Interviewer: Which surface of the target, an MmcQ/YjbR family DNA-binding protein from Corynebacterium, does this minibinder cover?

Designer: A patch of strands and loops where aromatic side chains lie among polar ones. The structures are predictions, and every judgment about binding is computed from their interfaces rather than measured.

Interviewer: The target sequence is: MSLSPSLHSLVRDVALQQANAEEMPFAGTWEAFKVKGKWFALLGMLNGKQILNVKVDPFEGERLRETYRGITPGYHMNKRHWITITEGEDVPAELVKELVVDSYRLVSGL

The 81-residue starting binder is: SSEEVMLKHGVSKEAVKEVLATFESLREMVVKDPNKAVRIFNGKLKGLAKKYGLTKEQIDVVKAQMEGFVLQVVQAAEDAQ

A model of the two together, with the target as the first chain:
């Protein structure tokens, strides 16, 4: 009976649980999450759908893009090191959470 | 590219050229204060939209390209640190 959380709500919850993570709205419609002054997750909109940009290992990024229709090269980001996850596609919520945490670890050096 | 996306949505070549020039004029402000840069651009876009007769859809497309420019510029500045 409760609705599933939106992509942005899910990501915000996970991102703010990470140590020293800071939220920074910018550009009016985007929201960024930073650690050590660097982005690890960005929330935006594309074609009316919620999207998430996260940093990835390039090998894992290639595998993810080949496996999931909802994962594409990073929108407005470096295409080797960033991916975009689009809401309403084939990406499970648990994978979204894992990708946010993985991005945080890559950026923070953990 | 931003140019290709705007052309695809029917923004004229002349309008695209002026939009891209406006993006570049704001590069330093994007690094300094990205939210202010977007506000300034949106103000300038009102005039460009009237000058070139842009539709609401085209205005939204142009705004999305400005947001992308902001992401790219800020990302490049962060990578230089």

How do they meet?

Designer: From the binder's helix 3, Pro34, Asn35 and Val38 rest against the target's Phe26 and Ala27. Helix 4 supplies Glu67, Val70, Leu71, Val74, Gln75 and Glu78, which together extend from that region across the target's Trp30, Trp39, His76, Met77 and Lys34. We compare each mutant with the reference, the best design so far.

Interviewer: What happens to binding with Asn35Ile?

Designer: It likely goes down. In helix 3, Asn35 lies against the target's Phe26 and hydrogen-bonds to the backbone of Ala27. Isoleucine cannot make that bond and touches the target's Met24 instead, while some polar contacts from helix 4 also disappear. Exposed loop backbone probably needs a polar partner here.

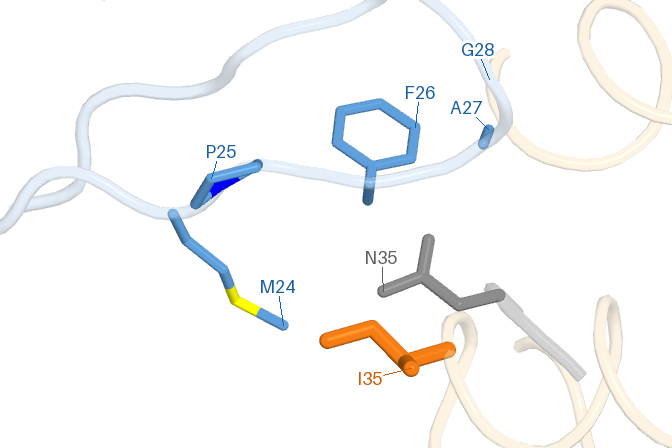
Asn35Ile near the target's Met24, Phe26 and Ala27, with the old side chain gray, the new one orange and target residues blue. Dashes in these pictures mark polar contacts in a single prediction; the description keeps to bonds found in a majority of the models.

Interviewer: I'm curious whether Leu71Lys holds the target more firmly.

Designer: No, less firmly in the prediction. Leu71, in helix 4, sits among the target's Phe26, Trp30, Trp39 and His76. Lysine keeps those neighbors and reaches Met77, but it brings a charge into largely nonpolar surroundings, which is probably costly. The binder's Glu67 also loses its hydrogen bond to the target's Thr29.

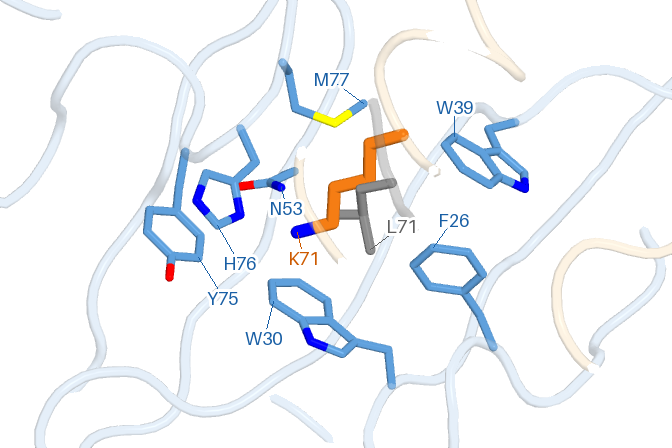
Leu71Lys among the target's Phe26, Trp30, Trp39, His76 and Met77.

Interviewer: Does Gly68Val show enhanced affinity over the reference?

Designer: No, predicted affinity is diminished. This helix 4 glycine only grazes the target's His76, whereas valine settles against it. The binder's Gln72 gains a hydrogen bond to that histidine, but Glu67 loses one to the target's Trp30, and Glu78 loses its salt bridge to Lys34. A stiff side chain branching close to the backbone may shift how the helix sits.

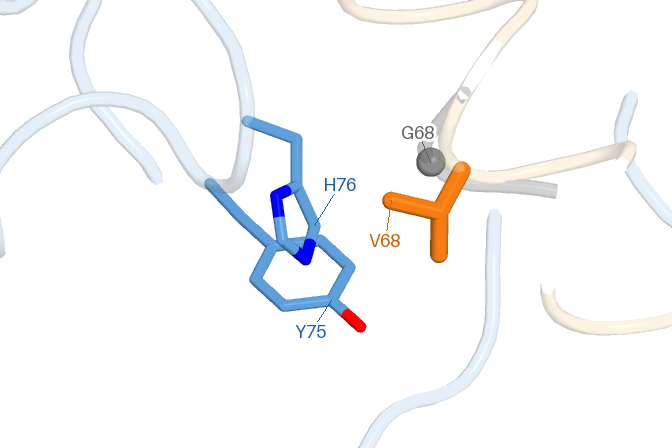
Gly68Val beside the target's Tyr75 and His76.

Interviewer: Is Gln75Ile predicted to be the better binder?

Designer: No, predicted worse. Gln75, farther along helix 4, contacts the target's Met77 and hydrogen-bonds to the backbone of Asn78. Isoleucine gives up that bond to lie against Trp39, Met77 and Trp82, while the binder's Leu71 loses touch with Trp39. The new nonpolar contact seems not to repay the disturbance.

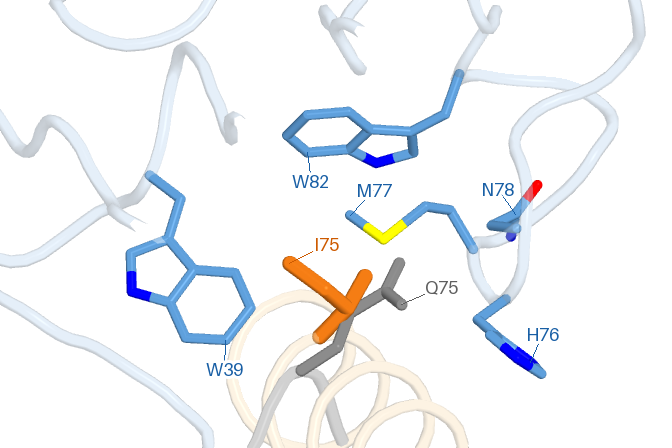
Gln75Ile with the target's Trp39, Met77, Asn78 and Trp82.

Interviewer: What's the verdict on Leu71Phe?

Designer: Very favorable: much stronger predicted binding, so this becomes the reference. Phenylalanine keeps leucine's contacts with the target's Phe26, Trp30, Trp39 and His76, and adds Leu42 and Met77. A broad, nonpolar ring plausibly fills this aromatic pocket more completely. Nearby, the binder's Asn35 gains a hydrogen bond to the backbone of the target's Gly28, and Glu67 trades its bond with Thr29 for one with His76.

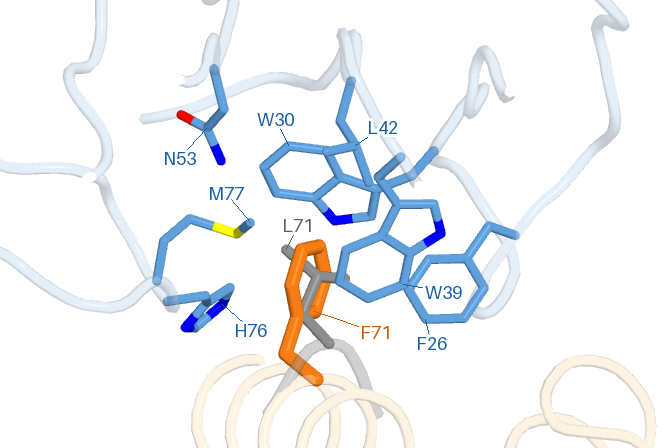
Leu71Phe among the target's Phe26, Trp30, Trp39, Leu42, His76 and Met77.

Interviewer: Starting from that reference, what does Phe71Tyr do to binding?

Designer: It likely drops sharply. Tyrosine touches the same target residues as phenylalanine, so the contacts alone don't explain this. My inference is that the added hydroxyl either crowds the pocket or is buried without a good hydrogen-bond partner.

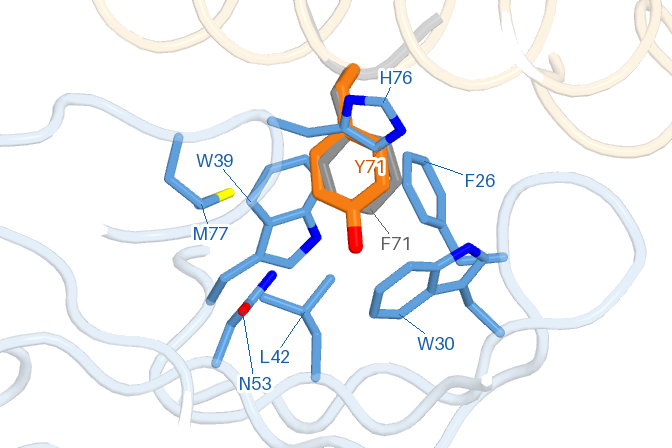
Phe71Tyr surrounded by the target's Phe26, Trp30, Trp39, Leu42, His76 and Met77.

Interviewer: Would Gly68Lys leave the target more firmly bound?

Designer: No, about as firmly, as modelled. Lysine rests on the target's His76, which glycine scarcely reaches, and other contacts are unchanged. Its flexible chain may fit more easily than valine, though that mutation was made with Leu71 present, so the comparison is imperfect. We keep Gly68.

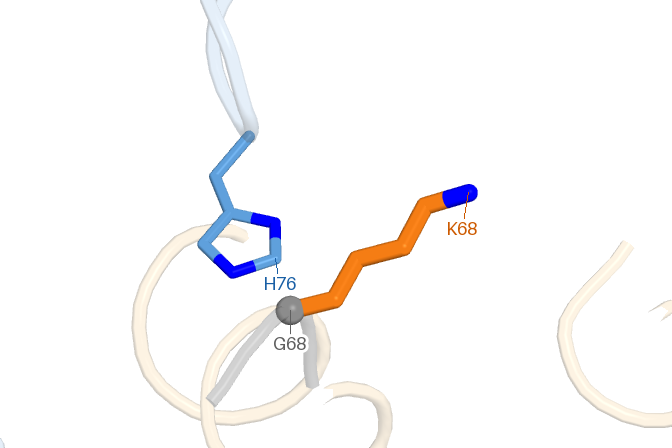
Gly68Lys next to the target's His76.

Interviewer: Is affinity enhanced with Gln75Glu?

Designer: No, it is predicted to be comparable. In this reference, Gln75 leans on the target's Trp39. Glutamate gives that up and only brushes Met77, Asn78 and Trp82. The Trp39 contact appears dispensable, and a polar residue of similar shape does about as well.

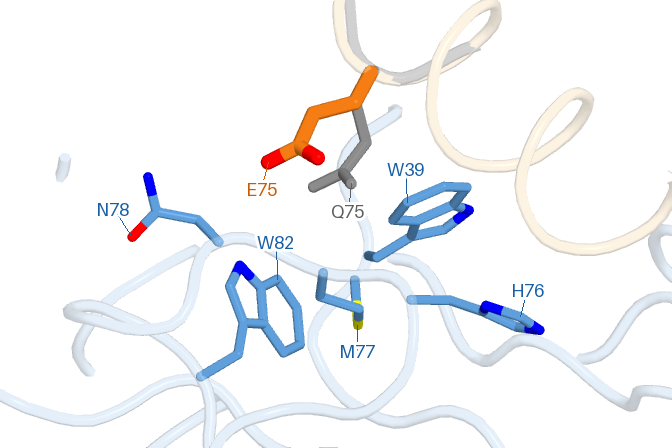
Gln75Glu near the target's Trp39, Met77, Asn78 and Trp82.

Interviewer: Do the predictions make Glu78Gln the better binder?

Designer: No, a comparable one. Near the end of helix 4, Glu78 forms a salt bridge with the target's Lys34. Neutral glutamine loses it and lies against Trp39. Either the new contact compensates or the bridge contributes little, as is common for charge pairs exposed to water.

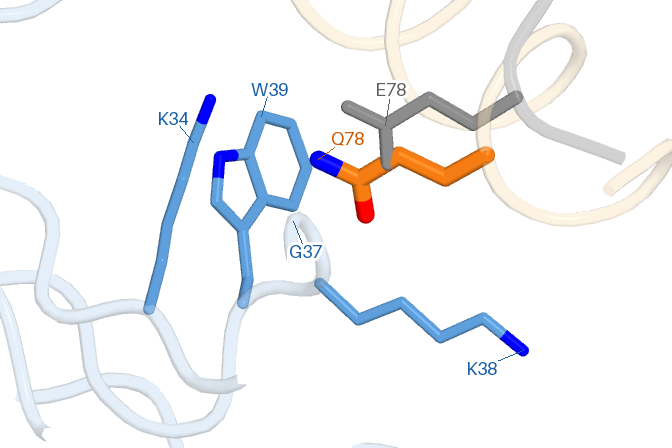
Glu78Gln beside the target's Lys34, Lys38 and Trp39.

Interviewer: And the verdict on Val70Phe?

Designer: Indifferent: no real change in predicted binding. Val70, in helix 4, sits against the target's Phe26 and Ala27, yet the larger ring only skims them. Other contacts shuffle, with the binder's Asn35 moving from the target's Phe26 to Pro25 and Glu78 losing its salt bridge. There seems to be no cavity here for extra bulk to fill.

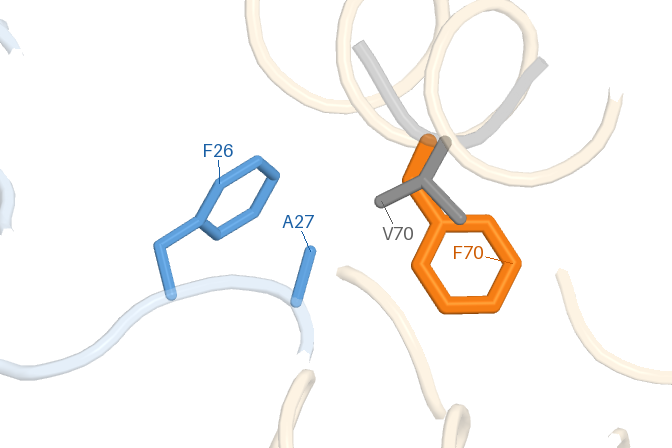
Val70Phe by the target's Phe26 and Ala27.

Interviewer: What happens to binding with Gly43Lys?

Designer: It likely stays put. Neither glycine nor lysine at this helix 3 position makes lasting contact with the target, so the added charge has no evident partner.

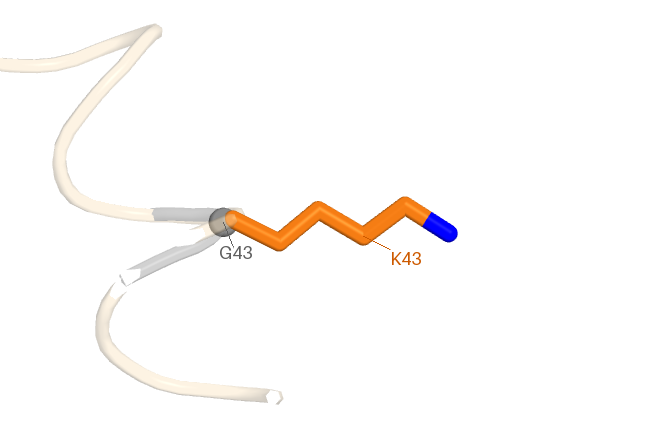
Gly43Lys, with no target residue close enough to be drawn.

Interviewer: I'd like to know whether Phe71Val grips the target more firmly.

Designer: No, far less firmly, according to the model. Valine still touches the target's Phe26, Trp30, Trp39 and His76, but falls short of Leu42 and Met77. The binder's Asn35 and Glu67 lose their hydrogen bonds to the target's Gly28 and Trp30, respectively, and Glu67 shifts toward the loop around Thr29. A small side chain probably leaves the pocket underfilled, even when it is nonpolar.

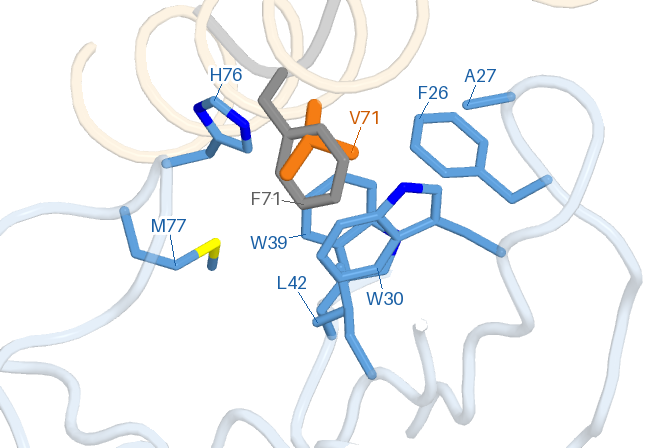
Phe71Val with the target's Phe26, Trp30, Trp39, Leu42, His76 and Met77.

Interviewer: Does Gln81Asn enhance affinity?

Designer: No, computed affinity is comparable. This is the binder's last residue, just beyond helix 4, and neither amide engages the target consistently. Shortening it leaves the interface as it was.

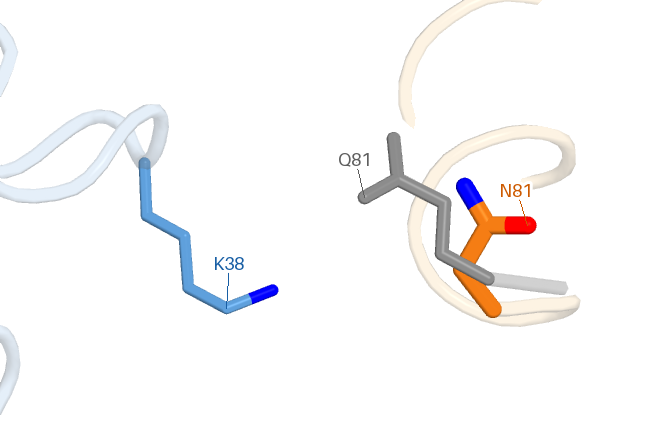
Gln81Asn near the target's Lys38.

Interviewer: Is Glu78Asp expected to bind better?

Designer: No, it is predicted comparable. Aspartate keeps the charge but is shorter, losing the salt bridge to the target's Lys34 and making no stable contact of its own. The binder's Gln75 picks up a hydrogen bond to the backbone of the target's His76. Together with the glutamine mutant, this suggests that the bridge is optional, and that its loss in earlier mutants may have mattered little.

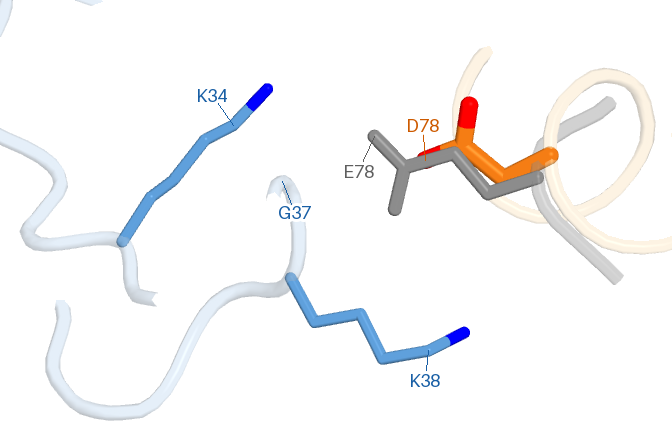
Glu78Asp near the target's Lys34, Gly37 and Lys38.

Interviewer: What's the binding verdict on Phe71Thr?

Designer: Very unfavorable: much weaker predicted binding. Threonine retains the target's Phe26, Trp39, His76 and Met77 but loses Trp30 and Leu42. The binder's Ala64 gains a backbone hydrogen bond to His76, while Glu67 lets go of that histidine and Asn35 loses its bond to the target's Gly28. Being both small and polar, threonine probably combines the drawbacks of valine and tyrosine.

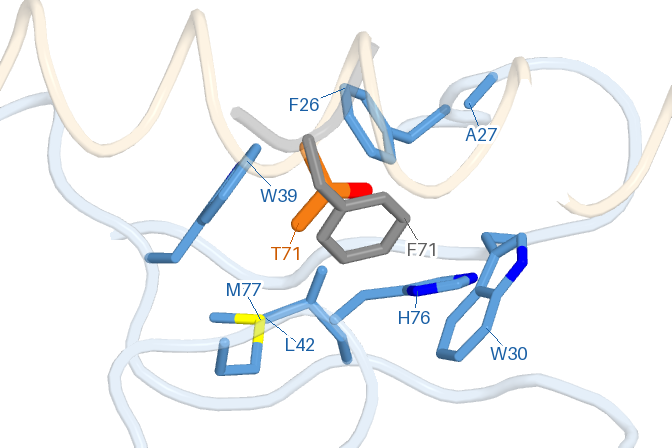
Phe71Thr among the target's Phe26, Trp30, Trp39, Leu42, His76 and Met77.

Interviewer: How does binding respond to Val74Tyr?

Designer: It likely goes up, and this mutant becomes the reference. Val74, one helical turn from Phe71, contacts the target's Phe26 and Trp39. Tyrosine keeps both and adds a hydrogen bond to Lys34. The site plausibly suits it because the ring has aromatic neighbors and the hydroxyl has a polar partner, something it appears to lack at position 71.

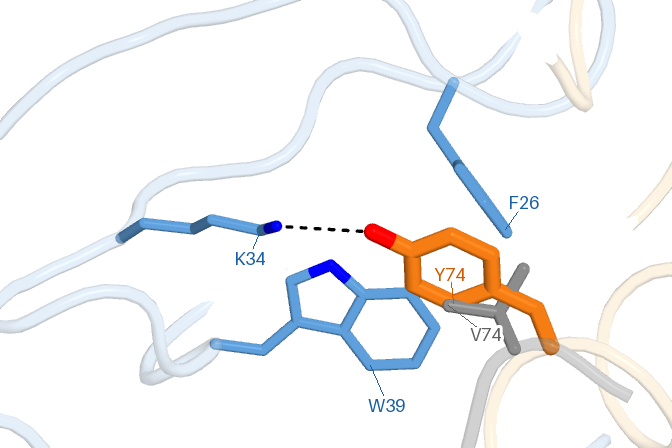
Val74Tyr with the target's Phe26, Lys34 and Trp39.

Interviewer: With Tyr74 in place, does Gly68Lys hold the target more firmly?

Designer: No, just about as firmly in the prediction. Lysine again turns glycine's glancing touch on the target's His76 into fuller contact, with no apparent benefit, so Gly68 stays.

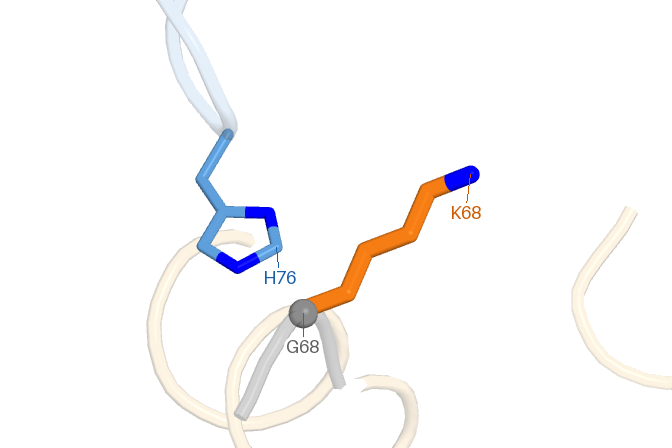
Gly68Lys alongside the target's His76.

Interviewer: Which design comes out best overall?

Designer: The one carrying Leu71Phe+Val74Tyr. It is predicted to bind far better than the starting binder, and its interface is modelled with confidence.

Its sequence is: SSEEVMLKHGVSKEAVKEVLATFESLREMVVKDPNKAVRIFNGKLKGLAKKYGLTKEQIDVVKAQMEGFVFQVYQAAEDAQ

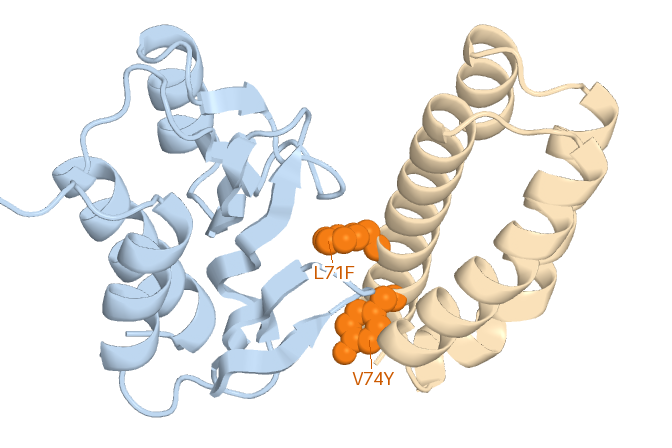
The whole final complex, with the target pale blue, the binder pale orange and the Leu71Phe+Val74Tyr side chains as orange spheres.

Interviewer: So what does this target want from a binder?

Designer: Above all, the predictions favor phenylalanine at binder position 71, filling the pocket formed by the target's Phe26, Trp30, Trp39, Leu42, His76 and Met77. Beside it they favor tyrosine at 74, with its ring against Phe26 and Trp39 and a hydrogen bond to Lys34.

Around that core, they favor keeping the binder's Asn35, whose amide meets the target's backbone at Pro25, Ala27 and Gly28. The binder's Glu67 hydrogen-bonds to the target's Trp30 and His76, and its Pro34 and Val38 cover Phe26 and Ala27, though no mutation tests those positions.

The modelled interface tolerates the polar swaps at binder positions 75, 78 and 81, lysine at 43 or 68, and phenylalanine at 70, without gaining from them. The predictions argue against isoleucine at 35 or 75 and valine at 68, and most strongly against a small or hydroxyl-bearing side chain at 71, where lysine is also disfavored.